Q: The target is peptide deformylase: MSILEILYYPDKRLRTIADPVVAVSDDTNQIINDMFDTMYFKKGIGLAATQVNIHQQIIVIDLYKKNKQRLVFINPSITKKTGIISIPESCLSIPQIYEIVPRSEKITIQSLDQYGNKFEMEANNLLAICIQHEVDHLFGKLFIDHLSPLKIKKIHKKIKKLSKTFKKNQFPL

The starting binder is a nanobody, numbered sequentially along its chain: QVQLQESGGGLVQAGGSLRLSCAVSGITVSDNIMYWYRQAPGKQRELVAIITPDGSIGYADSAKGRFTISRDNTKNTVYLQMDNLKPEDTAVYYCNANTNNGQYWGQGTQVTVSS

Predicted starting complex, target first:
């Protein structure tokens, strides 16, 4: 059990394209467990391995806070998208930024589970949004990439302010 | 005190159908991700189906189009309807919940599909 270091925008490593997992191994499952621990510690509902500087196609999700239910997607591929929904999104790598992002309302995703078994899932609404958000990370995409240049400029000013706060809080003792 | 109890297995001819049930106590099926797994002799346990609290549903490639996962929240029970069964579906079938407090497994129910 360990807490991994999260990369924060505009860290260029967030733009790295993740490699497929060749075989699900004990090392893969150690990464998965550490990603969940990191996600829970930071109070997120989803995390992609890219965000913790691990360039493998691994996503962890837990939308169901009260009962903490783990979903794992390895080598995910979204094969069908239908519908349009726009809701506010946030990201552990871009703290305190909340913006409305258009996503597909329903998706079909093919993936491996934590045991290396292939499966296909039809996901809707919040789960579909979360999967699309996390899959984007694996290909170096951030939710703010959907925003207008004006909104990006405002966000950069806010992030610069928050970054000063994070440095200060990272060295307390 | 989480308990999962599978039932509904048995012997069936190829092309036949069975409906498996998983009676759950100690957790609420509508609040948890529920799984069906299976294990054939000499093979590793493999995913069959998954249902999430919001009703998202997934299937292994081997089950897609033939098996249907569902739940009855009033009975706190998860189901696996298995249609067009094949000898390759012969296995012990397990109900599972994988939570932050641990994995919970039933004892399994045997499904045997004769040619």
């Amino acid at each position: 059990m360990s807490i991994l270091e999260i990369l924060y925008y505009p860290d260029k490593r967030l733009r790295t394209i993740a490699d497929p997992v060749v075989a699900v191994s004990d090392d893969t499952n150690q990464i998965i467990n550490d990603m969940f621990d990191t996600m829970y510690f930071k109070k997120g509902i989803g995390l992609a391995a890219t965000q913790v500087n691990i360039h493998q196609q691994i996503i962890v999700i837990d939308l169901y806070k009260k009962n903490k239910q783990r979903l794992v997607f390895i080598n995910p591929s979204i094969t069908k998208k239908t519908g349009i929904i726009s809701i506010p999104e946030s990201c552990l790598s871009i703290p305190q930024i909340y913006e409305i992002v258009p996503r597909s309302e329903k998706i079909t995703i093919q993936s491996l589970d934590q045991y290396g078994n292939k499966f296909e899932m039809e996901a809707n609404n919040l789960l579909a949004i979360c999967i699309q958000h996390e899959v984007d990370h694996l290909f170096g995409k951030l939710f703010i990439d959907h925003l207008s240049p004006l909104k990006i400029k405002k966000i950069h000013k806010k992030i610069k302010k928050l970054s000063k706060t994070f440095k200060k809080n990272q060295f307390p003792l | 005190q989480v308990q999962l109890q599978e039932s509904g297995g048995g012997l069936v001819q190829a092309g036949g159908s069975l409906r498996l049930s998983c009676a759950v106590s100690g957790i609420t099926v509508s609040d948890n991700i529920m799984y069906w797994y299976r294990q054939a002799p000499g093979k590793q346990r493999e995913l069959v189906a998954i249902i999430t609290p919001d009703g998202s549903i997934g299937y292994a490639d081997s089950a897609k189009g033939r098996f249907t996962i569902s739940r009855d929240n009033t009975k706190n029970t998860v189901y696996l309807q298995m249609d067009n069964l094949k000898p390759e579906d012969t296995a012990v079938y397990y109900c599972n919940a994988n939570t932050n407090n641990g994995q919970y497994w039933g004892q399994g129910t045997q499904v045997t599909v004769s040619s």

A: All structures and shifts in binding described here are predictions, not measurements.

Q: The first trial puts tyrosine in place of Asp31, in the binder's CDR1. What happens?

A: Asp31 only grazes the target's Asn67 and Gln69. The change is predicted to boost binding, so Tyr31 enters the parent sequence, the best design so far, on which each trial builds. Tyrosine touches the same residues just as lightly, leaving the gain unexplained.

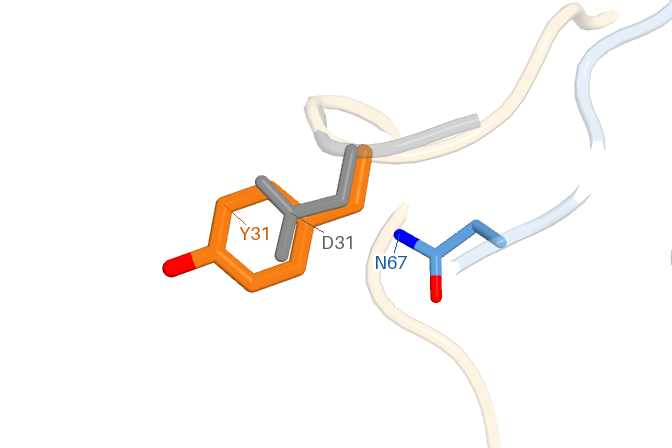
Tyrosine (orange) in place of binder Asp31 (gray), with target Asn67 (blue). Dashes in these pictures mark polar contacts in a single prediction; the text goes by what most predictions agree on, which may be fewer bonds.

Q: What about asparagine in place of Gly58, in CDR2?

A: This glycine lightly touches the target's Glu120 and Met121. Predicted affinity falls sharply, and the parent sequence stands. The variant has no reliable modelled pose; one possibility is that there is too little room for a side chain here.

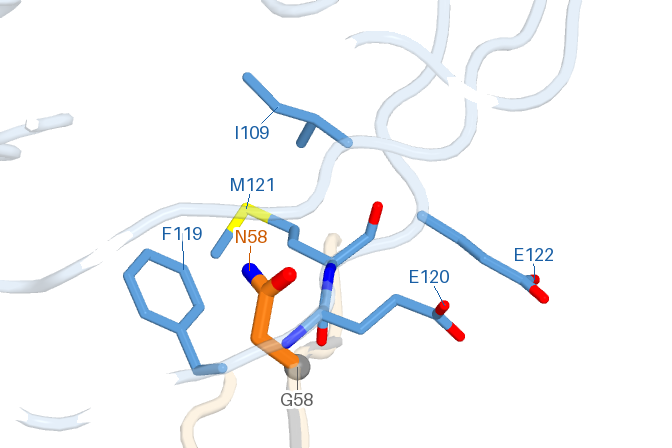
Asparagine in place of binder Gly58, overlaid on the parent's pose, with target Ile109 and Phe119 through Glu122.

Q: And threonine in place of Tyr35, in CDR1?

A: Tyr35 brushes the target's Arg70. The change is predicted to be very damaging and is dropped. Threonine makes no lasting contact, although binder Tyr37 now rests on target Tyr115 and binder Asn98 hydrogen-bonds to the backbone of target Arg70. The lost ring may have supported the shape of the binding surface.

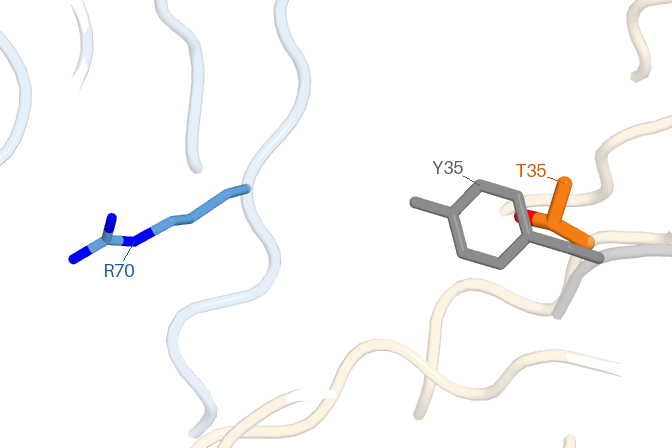
Threonine in place of binder Tyr35, with target Arg70.

Q: How does CDR2 take phenylalanine in place of Ile57 together with alanine in place of Gly58?

A: Ile57 shares a backbone hydrogen bond with target Glu122, while Gly58 skims target Glu120 and Met121. The variant is a poorer predicted binder and is set aside. Phe57 keeps the bond and leans on Glu122, Ala58 meets target Phe119 and Met121, and binder Ser56 bonds to the backbone of target Asn124. However, binder Ile50 loses its packing against target Met121, as does binder Thr52 against target Leu71. Added bulk may shift CDR2, but neither change can be blamed alone.

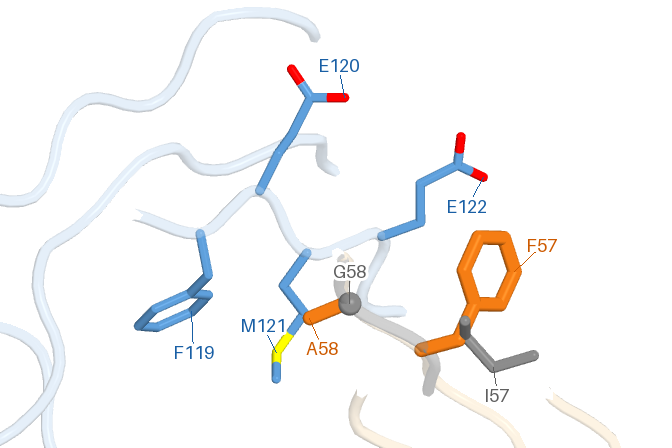
Phenylalanine and alanine in place of binder Ile57 and Gly58, with target Phe119 through Glu122.

Q: What comes of asparagine in place of Tyr31, with valine in place of Ile50 in CDR2?

A: Tyr31 grazes target Asn67 and Gln69, and Ile50 sits against target Met121. Together the changes are predicted to destabilize the complex greatly, so neither stays. Asn31 gains a backbone hydrogen bond to Asn67, and binder Ser56 bonds to the backbone of target Asn124, but the shorter valine hardly reaches Met121. Weaker hydrophobic packing could be responsible, as could losing the tyrosine.

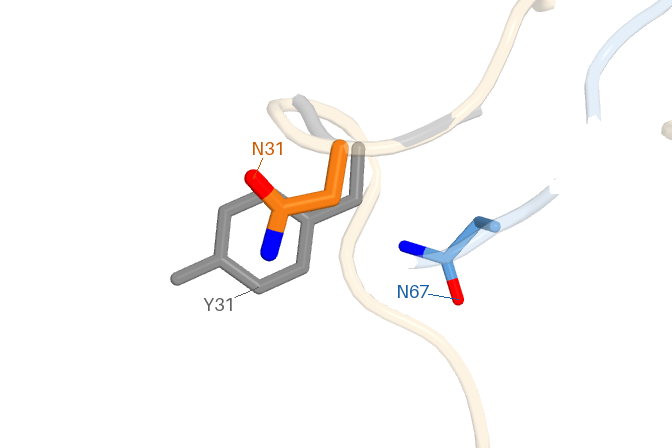
Asparagine in place of binder Tyr31, with target Asn67.

Q: Suppose the binder has leucine in place of Ile50 and lysine in place of Ile57?

A: These isoleucines supply the packing against target Met121 and the backbone bond with target Glu122, respectively. Predicted affinity rises, and both changes join the parent sequence. The new residues keep the same contacts. Leucine's different branching may suit the methionine, or lysine may favor the acidic surroundings; this trial cannot separate the two.

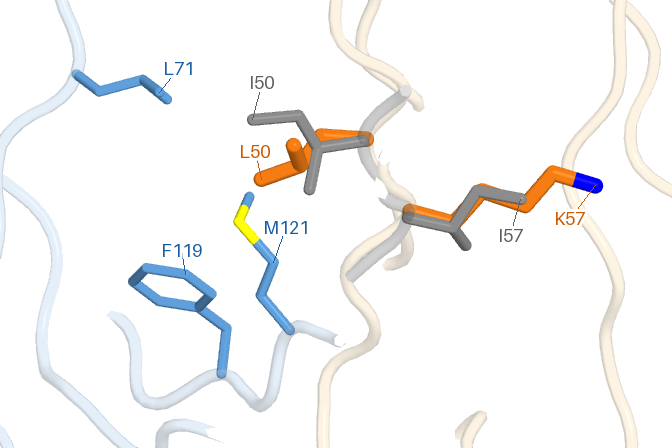
Leucine and lysine in place of binder Ile50 and Ile57, with target Leu71, Phe119 and Met121.

Q: What about phenylalanine in place of Leu50, plus serine in place of Asp54, also in CDR2?

A: Leu50 rests on target Met121, while Asp54 just reaches target Leu127. The pair is predicted to diminish binding severely and is discarded. No dependable pose emerges, so crowding by the rigid ring is only a guess, and losing the aspartate may also matter.

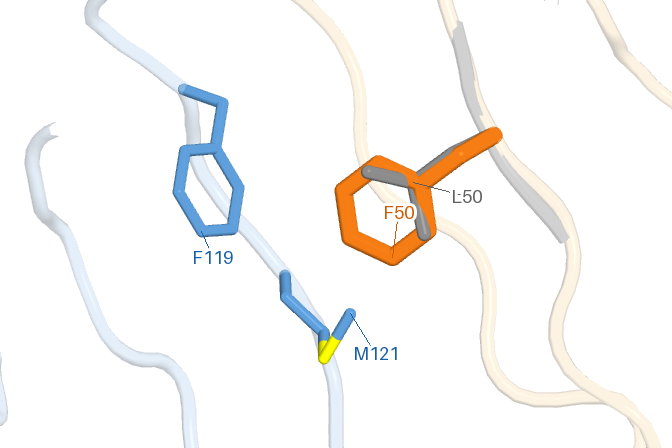
Phenylalanine in place of binder Leu50, overlaid on the parent's pose, with target Phe119 and Met121.

Q: And isoleucine in place of Leu50, with glutamate in place of Gln103 in CDR3?

A: Leu50 contacts target Met121, and Gln103 hydrogen-bonds to target Tyr115. This is a far poorer predicted binder, so the parent sequence holds. Ile50 still meets Met121, but Glu103 has no stable partner, and binder Thr52 loses its packing against target Leu71. Removing the glutamine's bond may add to the cost of reverting position 50.

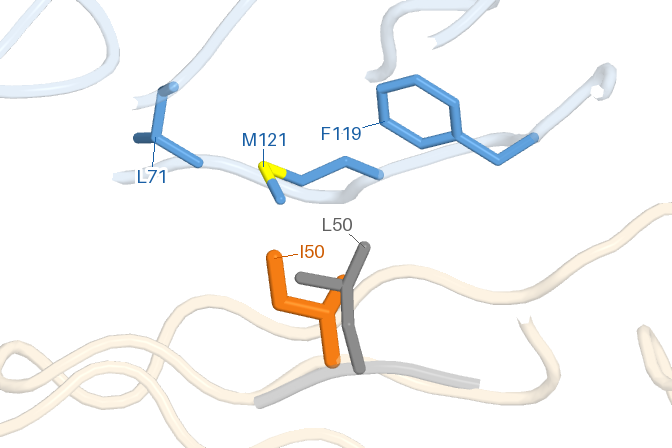
Isoleucine in place of binder Leu50, with target Leu71, Phe119 and Met121.

Q: How does the binder fare with lysine in place of Gly58?

A: The glycine lies beside target Glu120 and Met121. Lysine is predicted to be highly damaging and is not kept. The model cannot place this variant with confidence. Lack of space plausibly outweighs any attraction to the nearby glutamate.

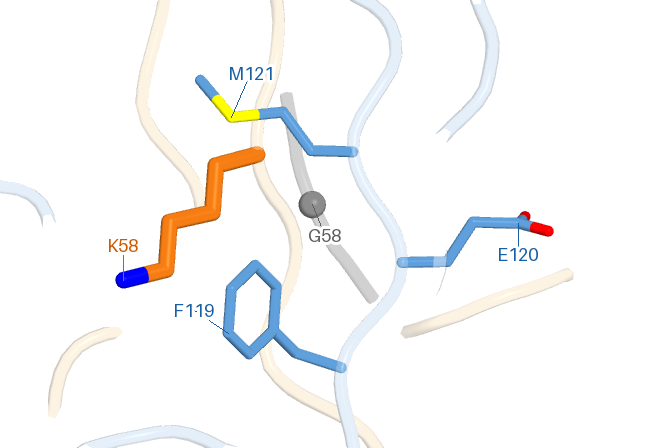
Lysine in place of binder Gly58, with target Phe119, Glu120 and Met121.

Q: What does tryptophan in place of Tyr59 do in CDR2?

A: Tyr59 pairs its backbone with that of target Glu120. The change is predicted to be tolerated, with no clear gain, so tyrosine stays. Tryptophan preserves the bond and adds packing against target Glu120 and Glu122. Covering flexible, charged side chains with a larger ring probably offers little.

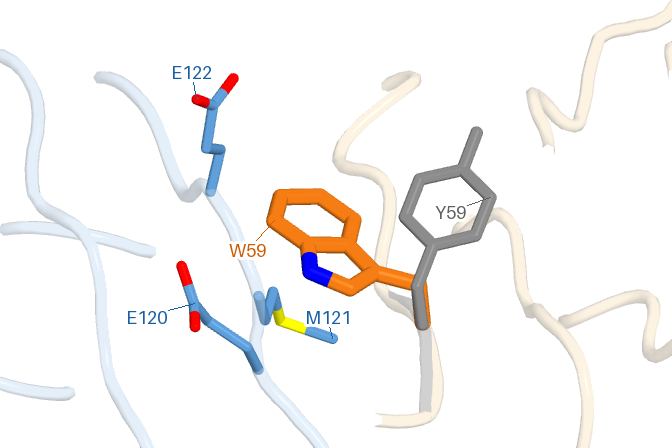
Tryptophan in place of binder Tyr59, with target Glu120, Met121 and Glu122.

Q: And valine in place of Ser56, in the same loop?

A: Ser56 makes glancing contact with target Met121 through Asn124, and with Leu127. Predicted affinity falls steeply, and serine is retained. Valine presses against target Met121 and Leu127, and binder Asp54 against target Tyr64, but the backbone bond between binder Lys57 and target Glu122 disappears. The branched side chain may pry the paired backbones apart.

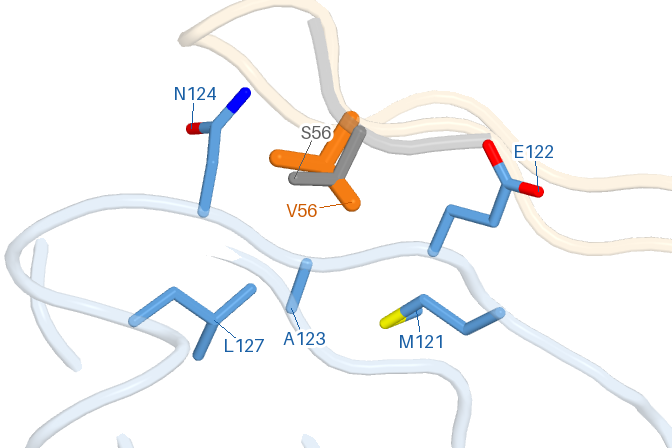
Valine in place of binder Ser56, with target Met121 through Asn124 and Leu127.

Q: What happens with aspartate in place of Thr99, in CDR3?

A: Thr99 has no consistent contact with the target. The change is predicted to stabilize the complex and becomes part of the parent sequence. Asp99 lightly touches target Asn67, Lys68 and Gln69, and binder Asn98 gains a backbone hydrogen bond to Gln69, although binder Thr52 loses its packing against target Leu71. A negative charge may suit this lysine-bearing target loop, even without a salt bridge.

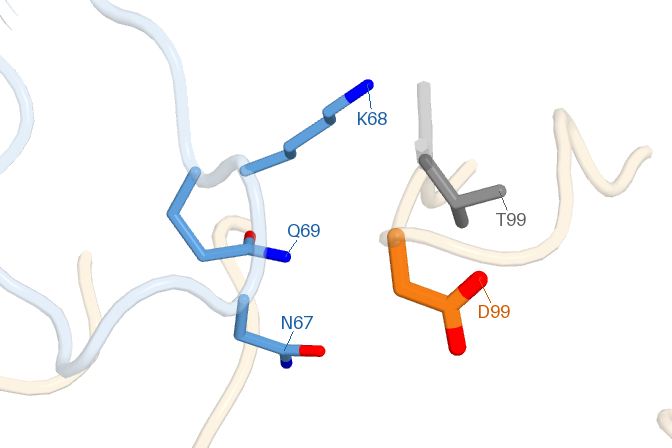
Aspartate in place of binder Thr99, with target Asn67, Lys68 and Gln69.

Q: How about methionine in place of the binder's Leu50?

A: Leucine lies against target Met121. Predicted affinity is essentially unchanged, so Leu50 remains. Methionine keeps that contact and also reaches target Phe119, suggesting that a flexible hydrophobic chain of similar size serves about equally well.

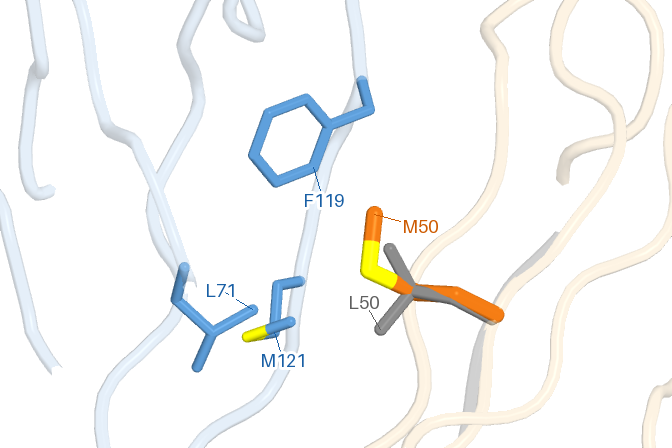
Methionine in place of binder Leu50, with target Leu71, Phe119 and Met121.

Q: What if the binder has isoleucine in place of Lys57?

A: Lys57 makes the backbone bond with target Glu122. The reversal is predicted to be neutral, and the parent sequence keeps lysine. Isoleucine forms the same bond, which needs no side-chain atoms. This suggests that Leu50 contributed more to their earlier joint gain.

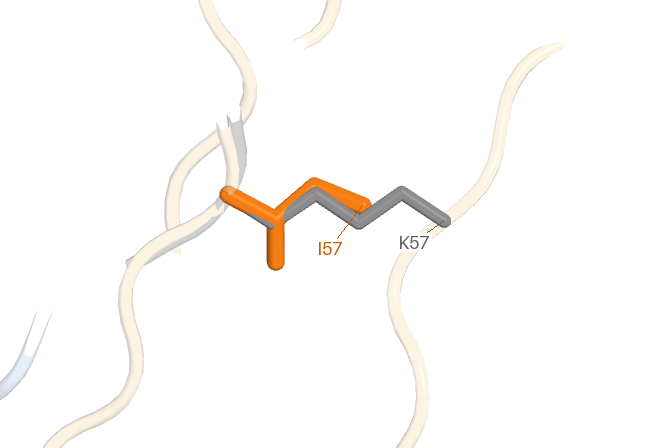
Isoleucine in place of binder Lys57.

Q: What about glutamine in place of Asn32 in CDR1, with glutamate in place of Tyr59?

A: Asn32 rests on target Gln69 and hydrogen-bonds to it, while Tyr59 bonds to the backbone of target Glu120. The combination is predicted to diminish binding and is left behind. Both bonds survive, but Gln32 lacks the packing, and Glu59 brings a negative charge close to Glu120. Binder Asp61 gains a backbone bond and packing with target Lys118, whereas binder Asn100 loses its bond to the backbone of target Lys68. Charge repulsion is a plausible cause, though it is not isolated.

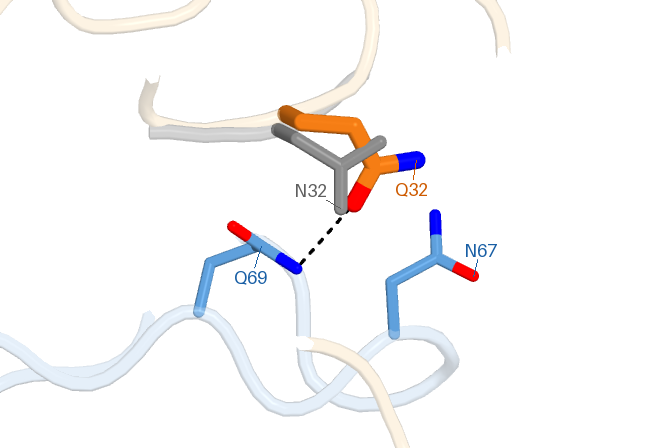
Glutamine in place of binder Asn32, with target Asn67 and Gln69.

Q: And tyrosine in place of the binder's Gly58?

A: Glycine still only skims target Glu120 and Met121. Tyrosine is predicted to destabilize the complex severely and is rejected. There is no trustworthy pose to interpret, but the result fits the crowding inferred for asparagine and lysine.

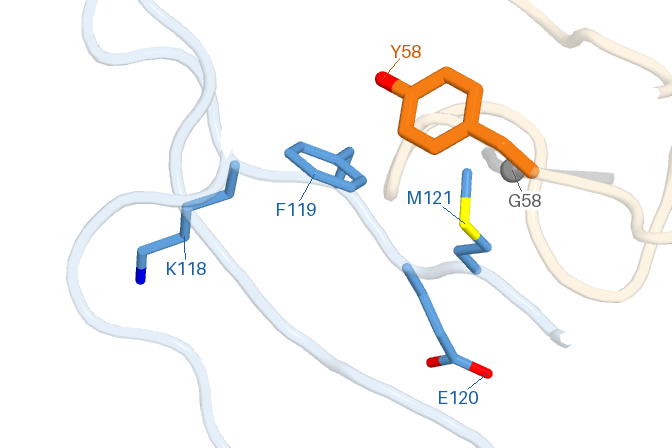
Tyrosine in place of binder Gly58, with target Lys118 through Met121.

Q: What follows from glycine in place of Thr52, in CDR2?

A: Thr52 now only brushes target Leu71, Met121 and Leu127. The variant is a comparable predicted binder, so the parent sequence is unchanged. Gly52 makes no persistent contact, and binder Asn100 loses its bond to the backbone of target Lys68. Neither that bond nor the threonine side chain appears essential.

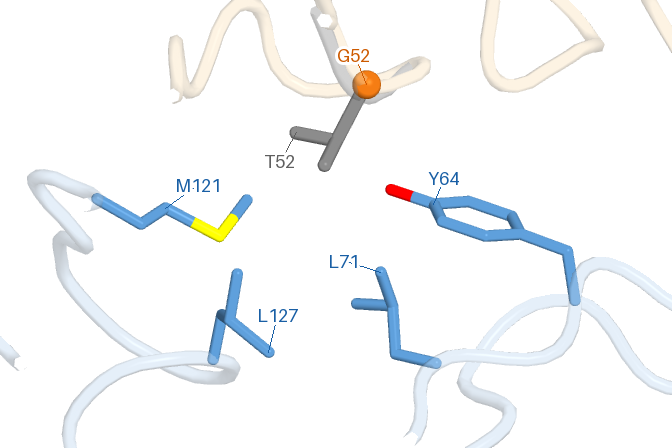
Glycine in place of binder Thr52, with target Tyr64, Leu71, Met121 and Leu127.

Q: How does leucine in place of the binder's Gly58 turn out?

A: The glycine has its faint contacts with target Glu120 and Met121. Predicted affinity falls a long way, so glycine stays. Leu58 settles against target Phe119 and Met121, binder Ser56 bonds to target Asn124, and binder Asp61 bonds to and rests on target Lys118. Yet binder Leu47 loses its packing against target Asn117 and Phe119, and binder Leu50 against Met121. The new side chain seems to displace its neighbors from the hydrophobic patch.

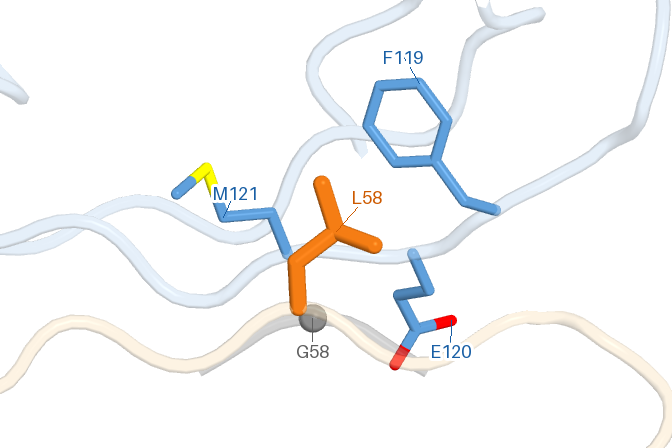
Leucine in place of binder Gly58, with target Phe119, Glu120 and Met121.

Q: Which design is best overall?

A: The one carrying Tyr31, Leu50, Lys57 and Asp99. It is a far better predicted binder than the starting nanobody, and its interface is modelled with confidence.

Its sequence is: QVQLQESGGGLVQAGGSLRLSCAVSGITVSYNIMYWYRQAPGKQRELVALITPDGSKGYADSAKGRFTISRDNTKNTVYLQMDNLKPEDTAVYYCNANDNNGQYWGQGTQVTVSS

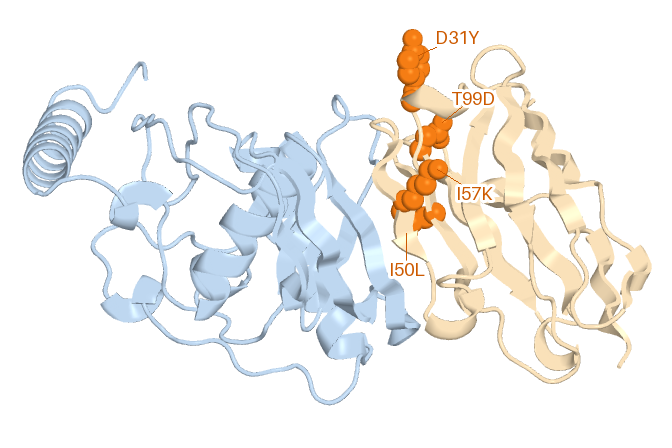
The whole final complex, with the target pale blue, the binder pale orange and side chains that differ from the start as orange spheres.

Q: What does this target want from a binder?

A: The predictions favor a close fit along the target strand from Asn117 to Glu122. Binder positions 57 and 59 pair with its backbone, accepting lysine or isoleucine at 57 and tyrosine or tryptophan at 59. The binder's framework adds Leu47 against target Asn117 and Phe119, and a salt bridge from Lys64 to target Glu120. Binder position 50 covers target Met121, preferably with leucine or methionine.

Along the target loop from Tyr64 to Gln69, they favor hydrogen bonds from binder Asn32, Asp54 and Asn100 and the backbones of Ile33 and Asn98, with packing from Pro53. Tyrosine at binder positions 31 and 35 and aspartate at 99 are also preferred, despite little direct contact.

Above all, the predictions favor keeping glycine at binder position 58. They also argue against valine at 56 and, less certainly because the changes came in pairs, against valine or phenylalanine at 50 and glutamate at 59 or 103. Extra contacts are not expected to help when they cost the backbone pairing or the existing packing against target Phe119 and Met121.